# Mutational analysis of a minibinder against a phage T3 capsid domain

The target is the BIG2 domain of the minor capsid protein of Enterobacteria phage T3.

Target sequence: TGVTLSQKTMTLVEGASRALTGTVQPSDANQSLSWSSSAEDVAVWEAGKVVAKGVGTADITATTSNG

Starting binder sequence: SLPPNAQTNYVFVLPKNNKGEKIAKKLEKAVEKGSGPKMDAVLDKGAKKGKKVVADAKAKGLPAPEIAEALLEVMEEVAEEAEKAAEEDS

All structures and effects on binding described here are computational predictions, not measurements.

## 1. Asn17Ser, Lys26Ala, Leu71Tyr

In our computational screen, Asn17Ser, Lys26Ala and Leu71Tyr together are predicted to strengthen binding, and this variant becomes the parent sequence. Binder positions 17 and 26 make no lasting target contact. In helix 3, Leu71 rests against target Gly56 and Thr57; tyrosine lies against Val55 and Gly56 and hydrogen-bonds to Thr57 and the Gly56 backbone. These polar additions plausibly explain the gain, although Leu71Tyr is not isolated.

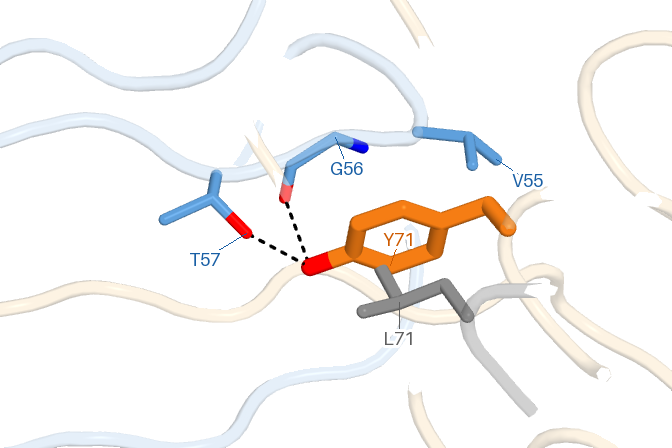
Leu71Tyr (old side chain gray, new orange) with target Val55, Gly56 and Thr57 (blue). Here and below, any dashes link polar atoms that lie close in one sampled model; the text follows the consensus of the predictions, so the two can differ.

## 2. Leu27Met

Grafting Leu27Met onto the parent sequence improves its predicted grip on the target, and the mutation is kept. Leucine in helix 1 only grazes target Thr11, whereas the longer, flexible methionine settles against it. Binder Leu14 and Glu28 also gain contacts with Thr11, suggesting a better fit around this residue.

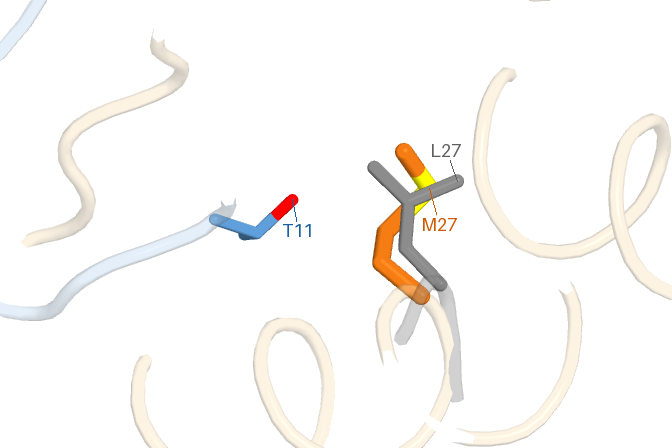
Leu27Met with target Thr11.

## 3. Tyr10Pro, Lys58Arg

Carrying Tyr10Pro and Lys58Arg, the binder is expected to bind about as before, so the parent sequence stands. In the binder strand, Pro10 lacks an amide hydrogen and loses the backbone bond to target Lys8, along with tyrosine's contact with Asp59. Backbone bonds to target Thr9 and Met10 persist and may suffice. Arg58, in helix 2, preserves the salt bridge to target Asp41.

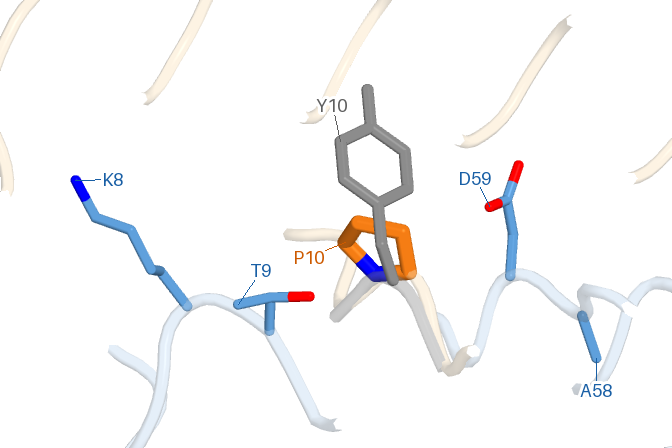
Tyr10Pro with target Lys8, Thr9, Ala58 and Asp59.

## 4. Val11Ile, Val13Leu, Lys58Arg

Against the target, Val11Ile, Val13Leu and Lys58Arg make for a worse predicted binder and are set aside. In the strand, Ile11 adds contacts with target Met10 and Ala58, while Leu13 trades target Val55 for Leu12 and Val13. Arg58 keeps its salt bridge. The larger side chains may crowd sites suited to valine, but their effects cannot be separated.

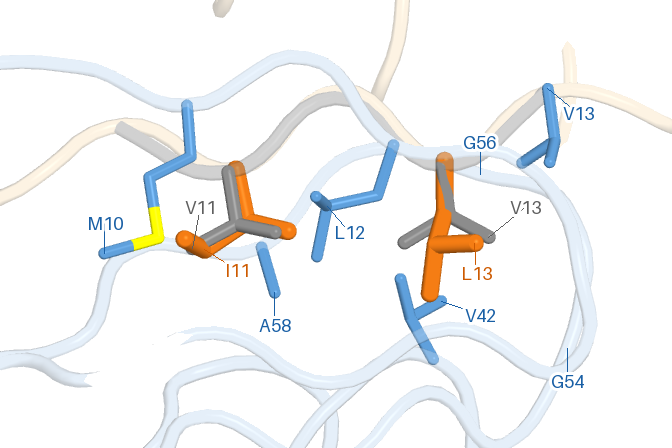
Val11Ile and Val13Leu with target Met10, Leu12, Val13, Val42 and Ala58.

## 5. Tyr10Ser, Glu28Tyr

With Tyr10Ser and Glu28Tyr, computed binding stays about where it was, and neither is retained. Ser10 keeps its backbone pairing with target Lys8 and Met10 and hydrogen-bonds to Asp59. In helix 1, Tyr28 gives up glutamate's contacts with target Thr11 and its salt bridge to Arg18, leaning on that arginine instead. Gains and losses may offset each other.

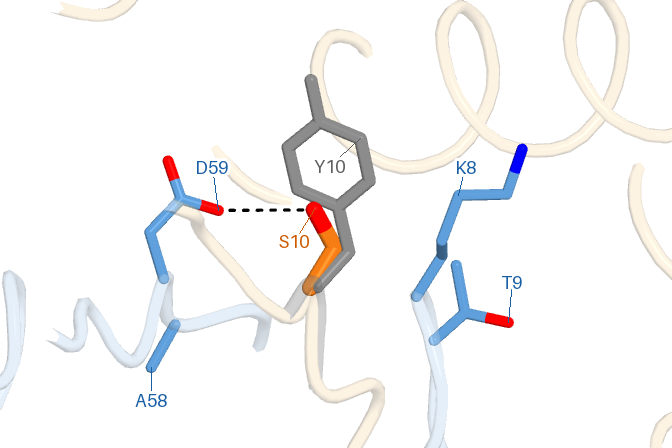
Tyr10Ser with target Lys8, Thr9, Ala58 and Asp59.

## 6. Asn5Glu, Asn9Val, Tyr71Leu

Asn5Glu, Asn9Val and Tyr71Leu together are predicted to weaken binding and are discarded. Loop residue Glu5 and strand residue Val9 maintain backbone pairing, although Val9 loses asparagine's bond to the target Gln7 backbone. Leu71 forfeits contact with target Val55 and the hydrogen bonds to Gly56 and Thr57, a likely contributor to the decline.

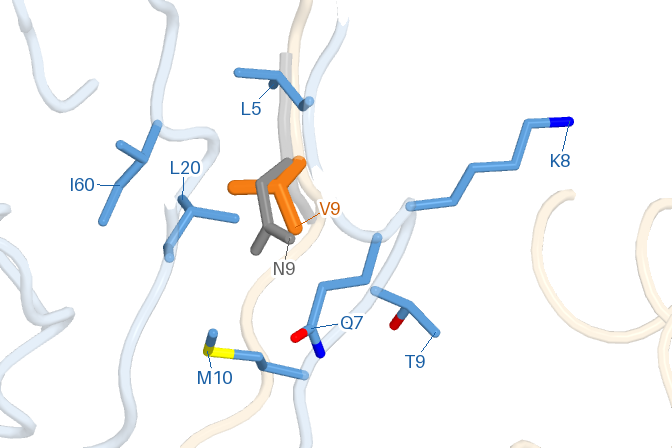
Asn9Val with target Gln7, Lys8, Thr9, Leu20 and Ile60.

## 7. Val13Tyr, Lys16Val, Met27Asn

Introducing Val13Tyr, Lys16Val and Met27Asn greatly loosens the modelled grip, and the parent sequence is retained. Tyr13 loses target Val42 and Val55 and reaches toward Gly15 and Lys53, suggesting that the ring is too large for the valine site. Loop residue Val16 sits more closely against target Val13 and Glu14, and polar Asn27 hydrogen-bonds to target Thr11. Either could share responsibility.

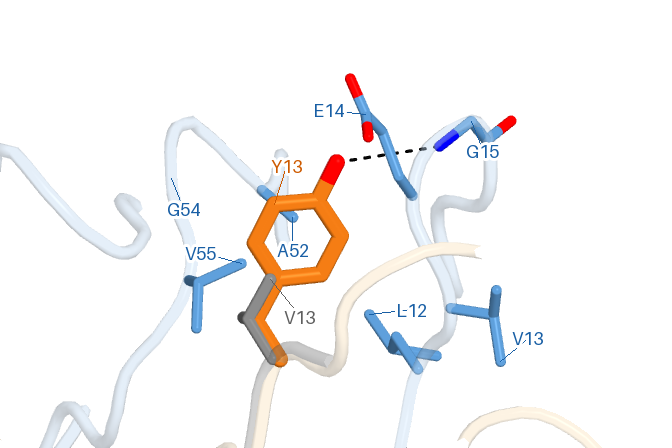
Val13Tyr with target Leu12 to Gly15, Ala52, Gly54 and Val55.

## 8. Lys58Arg, Asp89Glu

Bearing Lys58Arg and Asp89Glu, the binder is predicted to bind slightly more readily and becomes the parent sequence. Arg58 pairs with target Asp41 as lysine does, and position 89, in helix 3, has no stable target contact in either form. The contacts do not explain this small gain.

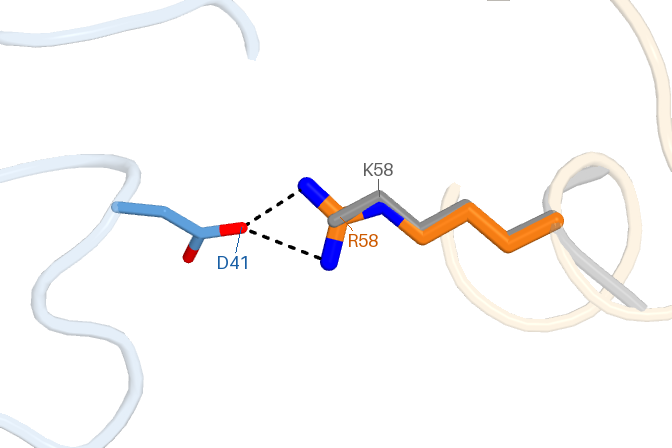
Lys58Arg with target Asp41.

## 9. Gln7Pro, Phe12Lys, Tyr71Leu

Gln7Pro, Phe12Lys and Tyr71Leu make for a worse binder in the prediction and are not kept. In the strand, Pro7 retains glutamine's contacts, but nearby Asn5 and Thr8 lose hydrogen bonds to target Thr64 and Thr61. Lys12 bonds to target Thr11 but lacks phenylalanine's contact with Thr57. Leu71 again lacks tyrosine's hydrogen bonds, so all three mutations could contribute.

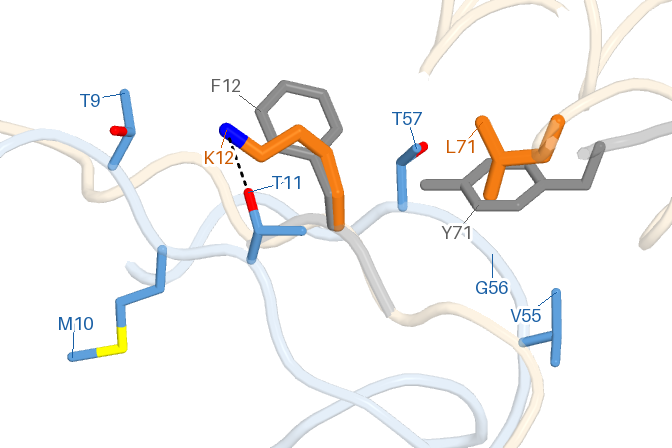
Phe12Lys and Tyr71Leu with target Thr9 to Thr11 and Val55 to Thr57.

## 10. Met27Leu, Asp40Glu, Arg58Ile

With Met27Leu, Asp40Glu and Arg58Ile, predicted binding gets worse, and the variant is dropped. Glu40, in helix 2, conserves the salt bridge to target Lys8, whereas uncharged Ile58 loses the one to target Asp41. Leu27 once more only brushes target Thr11. Because this reverses the gain in variant 2, it probably accounts for part of the loss.

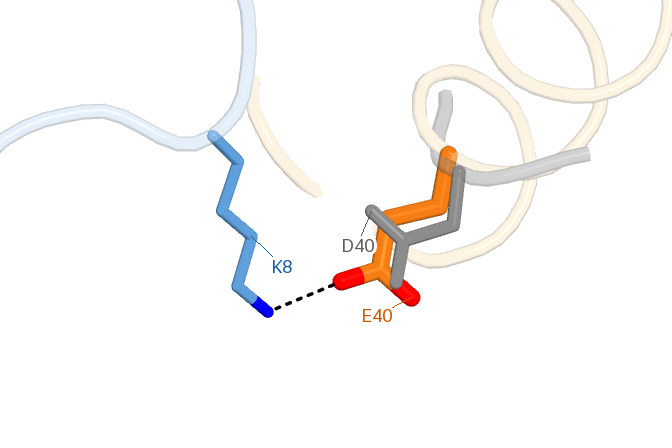
Asp40Glu with target Lys8.

## 11. Asn9Val, Arg58Ile

In our screen, Asn9Val with Arg58Ile is predicted to leave binding essentially unchanged, and neither is adopted. Val9 exchanges the hydrogen bond to target Gln7 for a nonpolar contact with Leu5. Ile58 again loses target Asp41, suggesting that this salt bridge matters little, unless Val9 compensates.

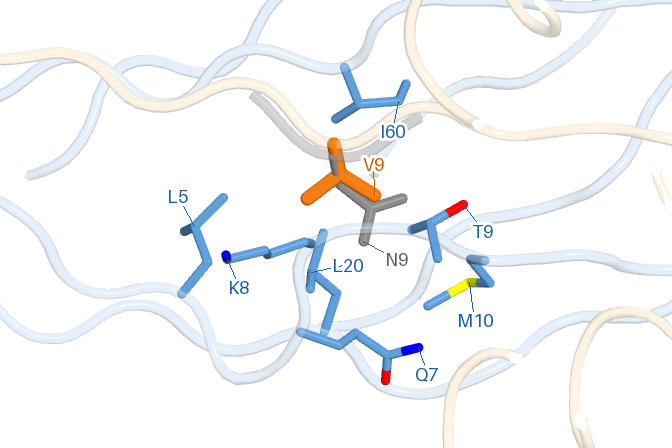
Asn9Val with target Leu5, Gln7, Leu20 and Ile60.

## 12. Met27Phe, Tyr71Leu

Grafting Met27Phe and Tyr71Leu onto the parent sequence loosens its computed grip, so both are rejected. Phe27 touches target Thr9 as well as Thr11, while Leu71 meets target Gly56 and Thr57 without hydrogen bonding. Every variant carrying Tyr71Leu fares worse, which implicates the missing tyrosine, although a penalty from Phe27 remains possible.

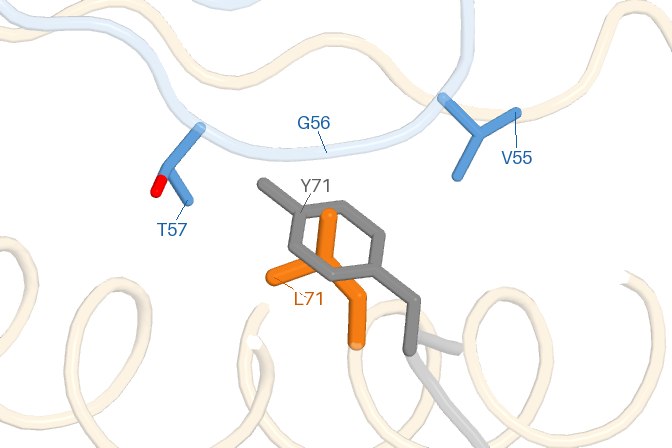
Tyr71Leu with target Val55, Gly56 and Thr57.

## 13. Gly20Trp

With Gly20Trp, the binder is expected to bind less readily, and glycine stays. Either residue at this helix 1 position makes only marginal contact with target Val13. Elsewhere, binder Val11 and Phe12 lose contact with target Ile60 and Thr57, respectively, so the bulky indole may disturb the strand indirectly.

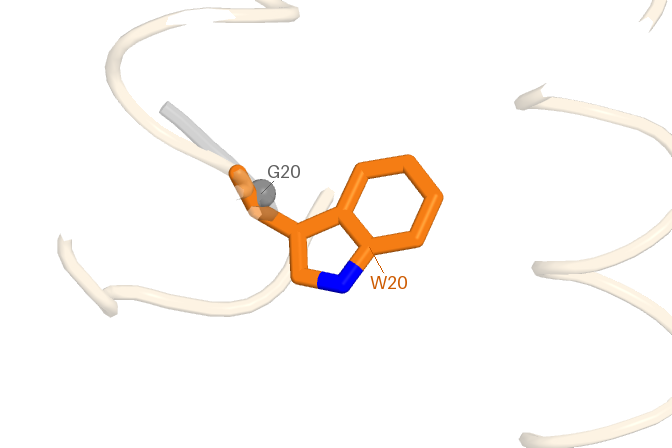
Gly20Trp, with no target residue near enough to be drawn.

## 14. Asn9Val

Asn9Val alone makes for an essentially unchanged predicted binder and is not carried forward. Val9 again swaps the bond to target Gln7 for contact with Leu5, keeping its backbone pairing with target Ile60. This neutrality suggests that it masks no substantial Arg58Ile penalty in variant 11.

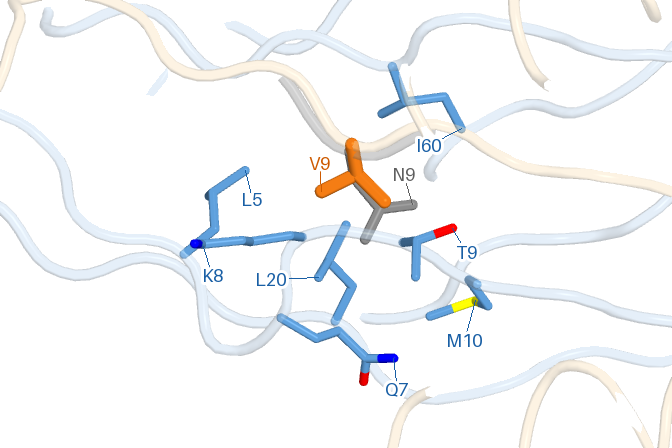
Asn9Val with target Leu5, Gln7 to Met10, Leu20 and Ile60.

## Final design and target preferences

The best design is variant 8, carrying Asn17Ser, Lys26Ala, Leu27Met, Lys58Arg, Leu71Tyr and Asp89Glu. It is predicted to bind far better than the starting design, with a confidently modelled interface.

Final binder sequence: SLPPNAQTNYVFVLPKSNKGEKIAKAMEKAVEKGSGPKMDAVLDKGAKKGKKVVADARAKGLPAPEIAEAYLEVMEEVAEEAEKAAEEES

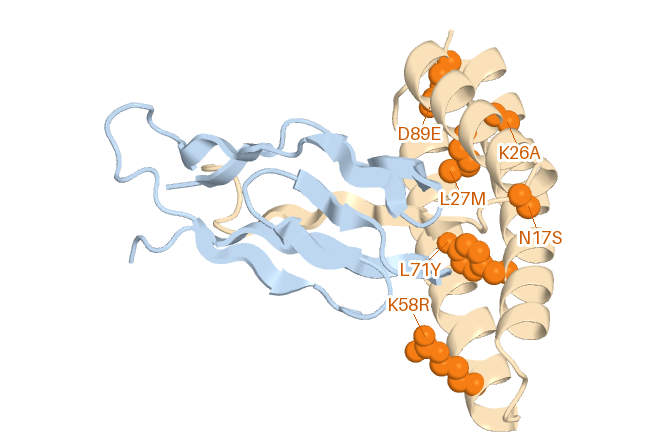
The final complex, with the target pale blue, the binder pale orange and mutated side chains as orange spheres.

The predictions favor a binder strand, residues 6 to 14, whose backbone pairs with target Lys8 to Glu14 on one side and Gly56 to Ala62 on the other. They favor keeping compact valines at binder positions 11 and 13 and, tentatively, phenylalanine at 12. From the helices, they favor flexible methionine at 27, against target Thr11, and hydrogen-bonding tyrosine at 71, against target Val55 to Thr57. Of these preferences, only Met27 is tested alone.

Binder positions 9 and 10 tolerate substitution, and the salt bridges from 28 and 58 appear secondary. The predictions argue against tryptophan at 20 and, from combined mutations, against enlarging 11 and 13 or returning 71 to leucine.